# Fitting a nanobody to a Crp/Fnr family regulator

A phenylalanine sits amid acidic side chains on a helical stretch of a Crp/Fnr family transcriptional regulator from Sphingobacterium. Together with a nearby leucine and methionine, it forms an oily patch in charged surroundings. That surface was the target for a 113-residue nanobody. Every structure and binding outcome here came from computation, not from measurement.

Target sequence: MKREKILLTDYLDSIFPLWEKEVPKFMDYIEEIKLETDEPLPSQRGDIYFVSSGAIAKYHKKIPKRYITPGELIMIKFDSKPLFFRALEDSCILLIQRRDLYQLANNYPVTIQLYDQLLARQEQAADFRELVLEMPKAERLEMFRSKFSTIIPLINRTELASYLGVSREYLRRLF

Starting nanobody: DVQLQASGGGSVQAGGSLRLSCVASQNIFSFSYVGWYRQVPGSQRERVALIYERIISYAGSVEGRFTISRDNAKNSIYLQMNNLKPEDSAVYYCRARRGVSYWGQGTQVTVSS

The two are predicted to dock like this:
């Protein structure tokens, strides 16, 4: 098995243990995207992206909303507002296109159940920033470190302050 | 749809222990995070402890004395409270979040000096 797909296989095993038997062609449609530092992820509605290495930042109106690290998904709902994704470092992204998901579902109807589980897992991951923002400002950086210690050096201080809902000056005191 | 039922409160002398339980009507691991909060009349509800994925976070005032845990088989969230102080007296609420938050009805903890 190719190295880049091991994390995805482990991820699918954890959420849908019978995926390999039930959707045997799933891996055949996986494409690899390599991004250089600061390169935007060309994001399409309905496509599924999986981070196998590197780190991606998600923005809405220039405000960072989510950081995505290896082993995590990006799914863009059809009715979502425009979003911007940027590589924080050289990254390898696995892609399955919307068109191929439809073909899989036509041939293997259980693909709909797999898709629903992927979507539920993505929605759970989105709650982290809300959790951080509910905390006292003094505790937010340490909560962020507990999940994202390795990417902090890749995030400029203005961006991190915006994510944490604090001023840049306040953030400087927490470092 | 989602129901949380908290229990285990009561009265105890300072230095004592209590164990709070919260039973969920659905699989506890389906929530993005679970936790315990407390409220004294006239004050805002405050975080006591929470679990997000593998991350456990405590309020500074209870760290080292309280332990949060969950048990998927029993769909339950627990708060073990040791070395209780009068300042810990409050109504304790469990919380589970999946898109929106669901709250238990609360259980009173009273610590007398």
């Amino acid at each position: 098995m190719k190295r880049e797909k091991i994390l995805l296989t482990d991820y699918l095993d954890s959420i849908f243990p019978l995926w390999e038997k039930e959707v045997p062609k799933f891996m055949d449609y996986i494409e690899e995207i390599k991004l250089e530092t600061d390169e935007p992820l060309p994001s399409q509605r309905g496509d599924i992206y999986f981070v196998s290495s590197g780190a991606i930042a998600k923005y809405h109106k220039k405000i960072p909303k989510r950081y995505i690290t290896p082993g995590e998904l990006i799914m863009i709902k059809f009715d979502s507002k425009p979003l911007f994704f940027r590589a924080l470092e050289d990254s390898c992204i696995l892609l399955i296109q919307r068109r191929d998901l439809y073909q899989l579902a036509n041939n293997y109807p259980v693909t709909i159940q797999l898709y629903d589980q992927l979507l539920a897992r993505q929605e759970q991951a989105a709650d982290f920033r809300e959790l951080v923002l509910e905390m006292p400002k003094a505790e937010r950086l340490e909560m962020f470190r507990s999940k994202f210690s390795t990417i902090i050096p890749l995030i400029n201080r203005t961006e991190l302050a915006s994510y944490l809902g604090v001023s840049r000056e306040y953030l400087r005191r927490l470092f | 749809d989602v129901q949380l039922q908290a229990s285990g409160g009561g009265s105890v002398q300072a230095g004592g222990s209590l164990r709070l339980s919260c039973v969920a009507s659905q699989n506890i691991f389906s929530f993005s995070y679970v936790g315990w909060y407390r409220q004294v009349p006239g004050s805002q509800r405050e975080r006591v402890a929470l679990i997000y994925e593998r991350i456990i976070s405590y309020a500074g005032s209870v760290e080292g004395r309280f332990t949060i845990s969950r048990d998927n088989a029993k769909n339950s969230i627990y708060l073990q409270m040791n070395n209780l102080k009068p300042e810990d007296s409050a109504v304790y609420y469990c919380r589970a979040r999946r898109g929106v938050s669901y709250w238990g009805q609360g259980t009173q903890v009273t610590v007398s000096s």

Numbering runs sequentially along each chain, without an antibody scheme. At the start, the binder's CDR1 lay against target Q124, D127 and L131, while CDR2 covered F128, L131, M143, S146 and K147. Binder arginines in CDR3 and the framework paired with the target's acids. Each candidate carried one mutation and was compared with the parent, the best design up to that point.

## 1. R to N at position 97

This mutation produced tighter predicted binding and became the parent. In CDR3, R97 had formed salt bridges with target D127 and E130, whereas N97 only grazed D127. The backbone of binder G99 gained a hydrogen bond to D127, and binder Y33 lost one to E134. The contacts do not readily explain the gain, though exposed salt bridges can be worth little once the cost of shedding water is paid.

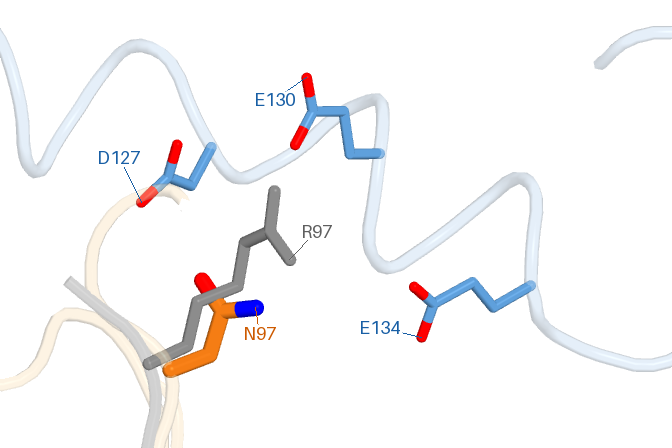
R to N at position 97 beside target D127, E130 and E134, with the old side chain gray, the new one orange and target residues blue. Each close-up shows one of several predicted models, with close polar atoms joined by dashes; a bond that most other predictions lack is treated as absent in the text.

## 2. I to N at position 55

This variant's predicted affinity sank far below the parent's. I55 in CDR2 had rested against target M143, S146 and K147, and with asparagine no reliable binding arrangement emerged. A polar amide probably made a poor partner for methionine and the hydrocarbon stem of lysine.

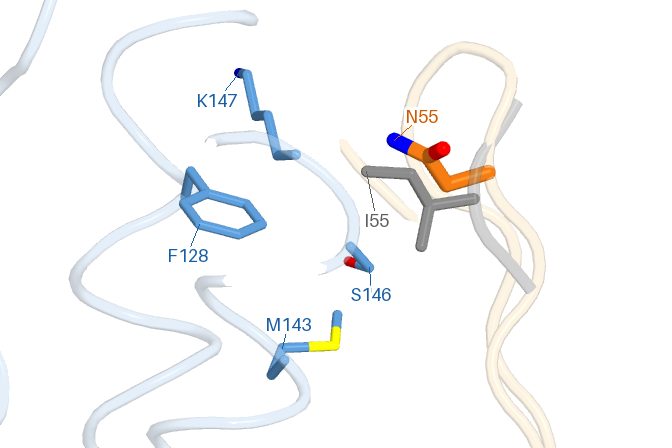
I to N at position 55, with target F128, M143, S146 and K147.

## 3. G to A at position 99

Think of this as a neutral mutation for predicted binding. The CDR3 backbone hydrogen bond to target D127 gave way to a glancing contact, while binder S30 gained a backbone hydrogen bond to Q124. The two changes may have cancelled, and the parent kept its glycine.

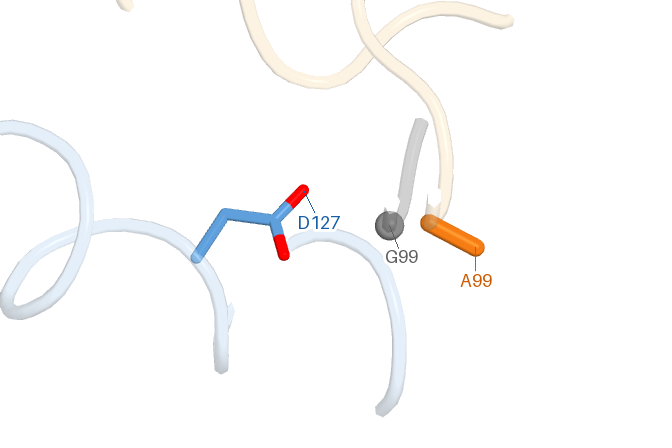
G to A at position 99, near target D127.

## 4. Y to F at position 52

Removing this CDR2 hydroxyl tightened predicted binding, and F52 was carried forward. Tyrosine had hydrogen-bonded to the backbone of target Q124 and A125 while touching F128, L131 and K147. Phenylalanine gave up those bonds and nestled against A125, D127, F128 and L131. Elsewhere, binder S30 gained a backbone hydrogen bond to Q124, and Y33 lost contact with D127. The plain ring may have sat more comfortably in the oily patch with no hydroxyl to satisfy.

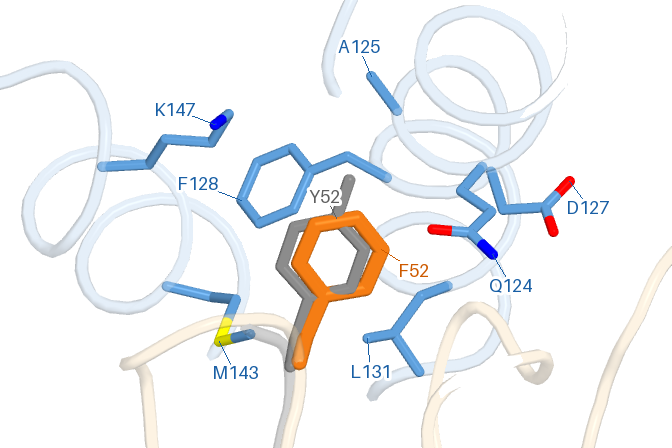
Y to F at position 52, among target Q124, A125, D127, F128, L131 and K147.

## 5. S to Y at position 32

This variant's computed affinity fell far below the parent's. S32 in CDR1 had tucked against target Q124 and D127, hydrogen-bonding to the latter. With tyrosine, the nanobody could not be placed with confidence, probably because the ring was too big for a spot so close to the helix.

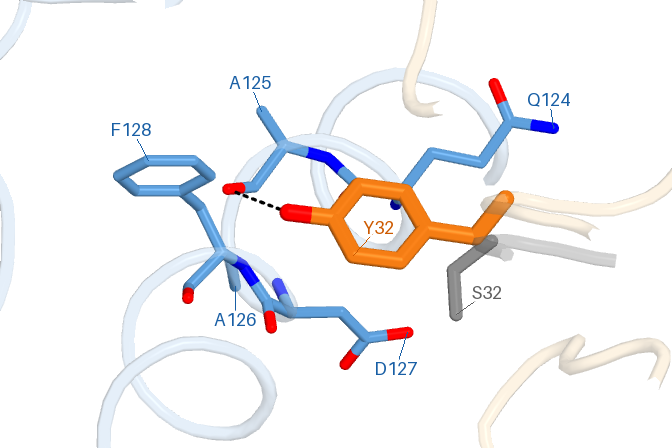
S to Y at position 32, beside target residues Q124 through F128.

## 6. S to A at position 32

Alanine here counted as a downgrade to predicted binding. It lost the serine's hydrogen bond to target D127 and only brushed Q124. Small size alone was apparently not enough, and the hydroxyl seemed to matter too.

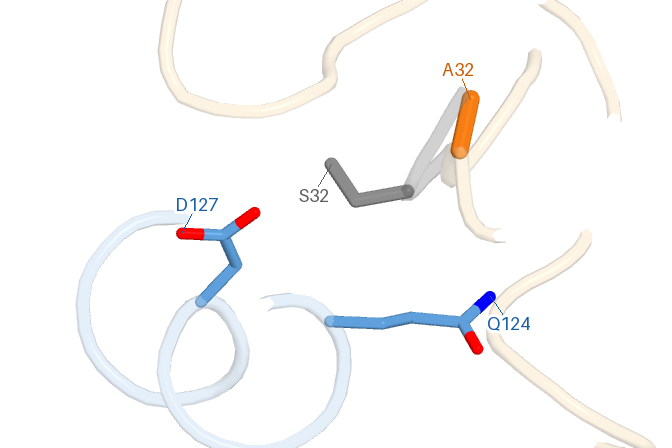
S to A at position 32, with target Q124 and D127.

## 7. F to L at position 52

What this mutation produced was weaker predicted binding. Of the phenylalanine's partners on the target, A125, D127, F128 and L131, leucine kept only F128. It was still hydrophobic, but probably too small to span the patch.

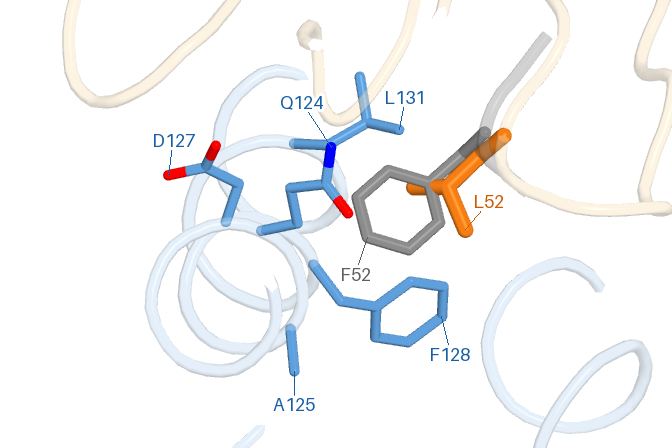
F to L at position 52, with target A125, D127, F128 and L131.

## 8. G to P at position 99

The proline variant's predicted affinity dropped below the parent's. Glycine in this parent only skimmed target D127, and proline did the same, so the contacts offer no explanation. Proline's rigid backbone may have constrained CDR3 in a way that alanine had not.

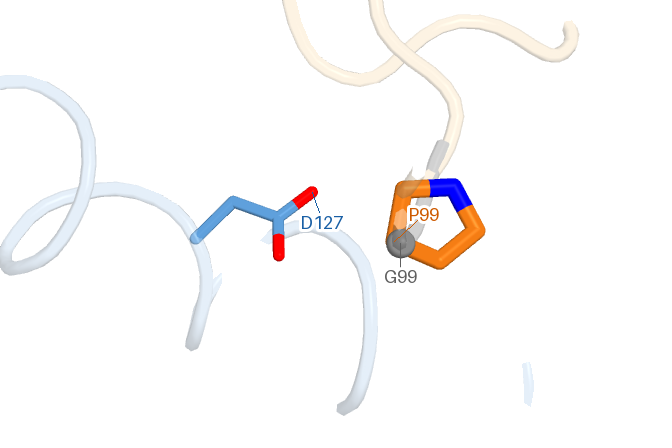
G to P at position 99, near target D127.

## 9. F to I at position 52

Isoleucine was a step down in predicted binding. It retained target F128 and L131 and reached M143, but let go of A125 and D127. Together with the leucine result, this suggested that a flat ring suited the site better than a branched chain.

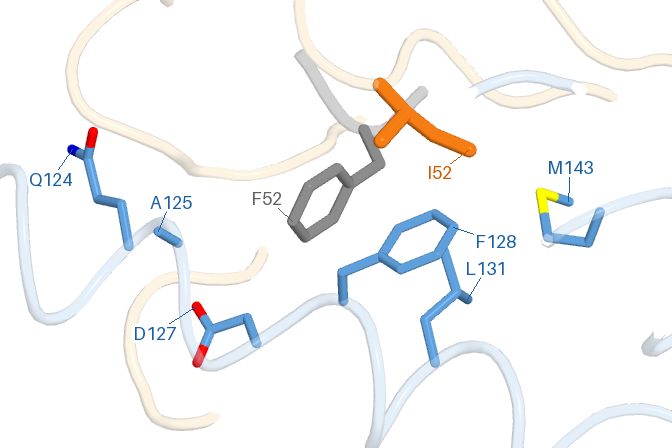
F to I at position 52, with target A125, D127, F128, L131 and M143.

## 10. L to F at position 50

This CDR2 mutation produced much weaker predicted binding. L50 had leaned against target L131, while the phenylalanine variant yielded no trustworthy model of the complex. The larger, stiffer ring probably crowded a close leucine-to-leucine fit.

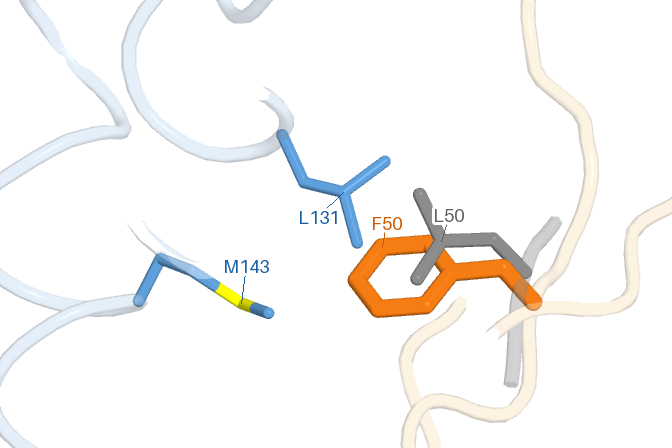
L to F at position 50, with target L131 and M143.

## 11. R to N at position 95

This variant's modelled affinity sank far beneath the parent's. R95 in CDR3 had formed a salt bridge with target E134, but asparagine found no lasting partner, and binder S30 also lost its backbone hydrogen bond to Q124. The same swap had helped at position 97, yet here arginine's reach and charge seemed essential.

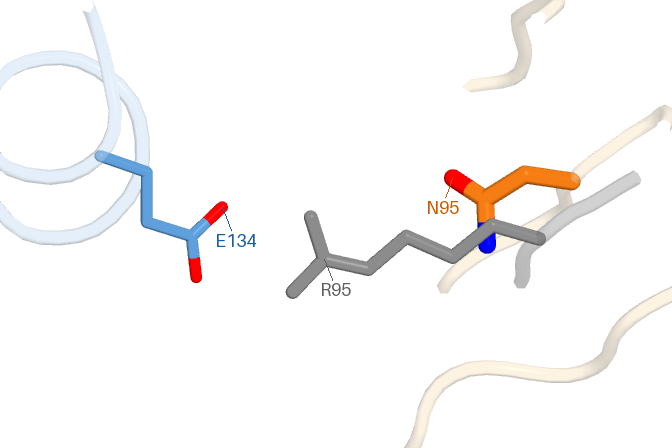
R to N at position 95, opposite target E134.

## 12. F to Y at position 31

Adding this hydroxyl in CDR1 was a downgrade to predicted binding. Both rings made only marginal contact with target Q124, so the interface does not account for the loss.

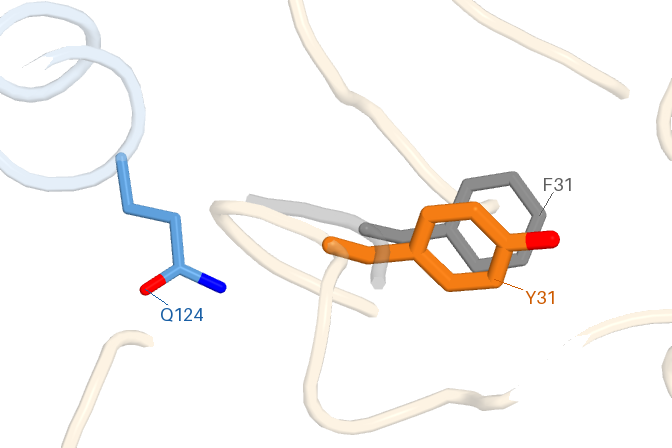
F to Y at position 31, near target Q124.

## 13. N to Y at position 97

Tyrosine produced tighter predicted binding, and this candidate became the parent. Where asparagine had grazed target D127, the ring settled against it, and binder Y33 recovered its hydrogen bond to E134. Both neutral residues tried here had outperformed arginine, and tyrosine's broader surface probably added useful packing.

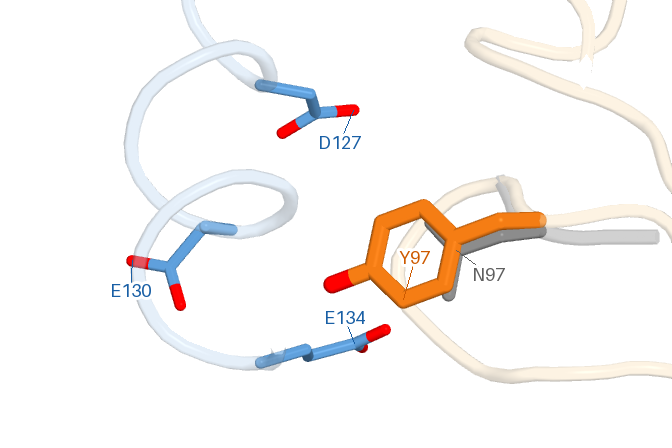
N to Y at position 97, with target D127, E130 and E134.

## 14. Y to D at position 33

This variant's predicted affinity ended far below the parent's. Y33 in CDR1 had lain against target L131 and hydrogen-bonded to E134. Aspartate still touched L131 and bonded to Q124, but it lost E134 and put a negative charge near D127. Binder F29 and S30 lost their backbone hydrogen bonds to Q124, while S32 traded its packing there for a backbone bond. Charge repulsion and the missing ring probably both unsettled the loop.

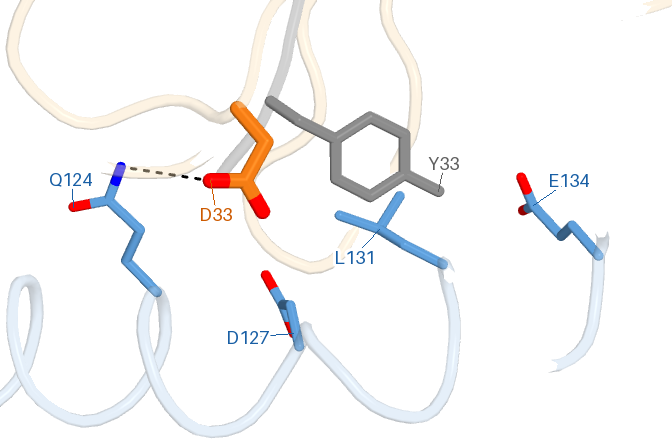
Y to D at position 33, with target Q124, D127, L131 and E134.

## 15. F to L at position 31

Leucine amounted to a large downgrade in predicted binding. It lay against target R121, whereas phenylalanine had brushed Q124. Binder F29 and S30 lost their backbone hydrogen bonds to Q124, and S32 lost its packing there, which a new bond from the G99 backbone to D127 did not offset. F31 may have supported the shape of CDR1, a role that even tyrosine could have disturbed.

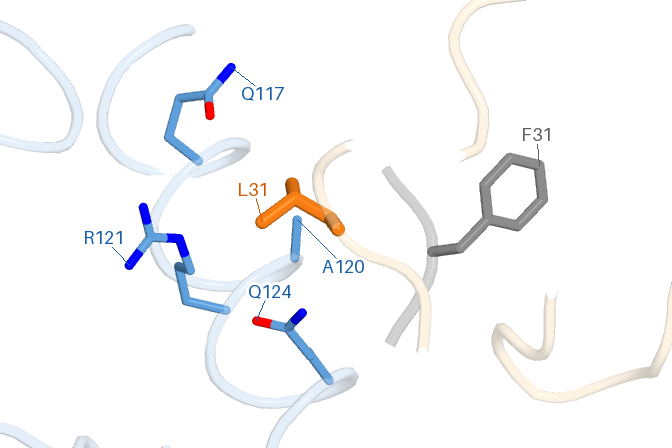
F to L at position 31, with the old binder laid onto the new pose, beside target Q117, A120, R121 and Q124.

## 16. I to M at position 55

Methionine produced weaker predicted binding. It kept the isoleucine's contacts with target M143, S146 and K147 and added F128, so lost contacts were not the explanation. Its flexible chain may have been costlier to hold still, although it fared less badly than polar asparagine.

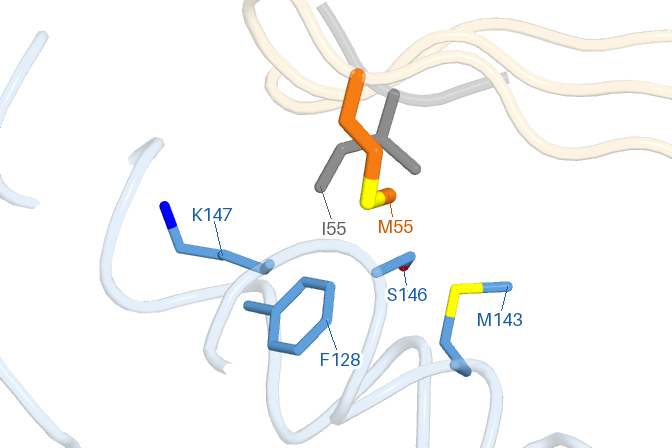
I to M at position 55, with target F128, M143, S146 and K147.

## The resulting design

The best design was candidate 13, combining Y to F at position 52 with R to Y at position 97, reached by way of asparagine. Its predicted binding was far better than the starting nanobody's, and its interface was modelled with confidence.

Final nanobody: DVQLQASGGGSVQAGGSLRLSCVASQNIFSFSYVGWYRQVPGSQRERVALIFERIISYAGSVEGRFTISRDNAKNSIYLQMNNLKPEDSAVYYCRAYRGVSYWGQGTQVTVSS

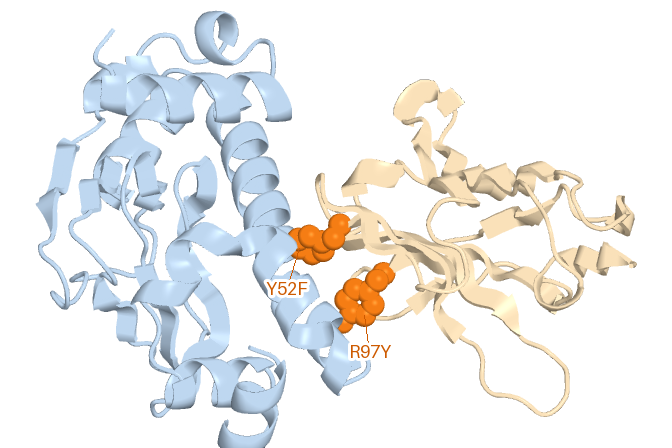
The whole final complex, with the target pale blue, the binder pale orange and side chains that differ from the start as orange spheres.

## What this target wants

Over the target's oily patch, the predictions favored closely fitted hydrophobic side chains: binder F52 against F128 and L131, L50 against L131, and I55 against M143, S146 and K147.

Along the polar edge, they favored a small hydrogen-bonding serine at binder position 32 for target D127, with Y33 and R95 both engaging E134. Position 97 did best with a neutral tyrosine against D127. F31 was worth keeping, perhaps to hold the F29 and S30 backbone against target Q124, and position 99 accepted glycine or alanine. Binder R47 and E53 formed salt bridges with target E139 and K147, respectively, but neither was varied.

The predictions argued against extra bulk at binder positions 32 and 50, branched chains at 52, a polar or flexible residue at 55, an acid at 33 and proline at 99. Even on this acidic surface, arginine was favored only in the right place.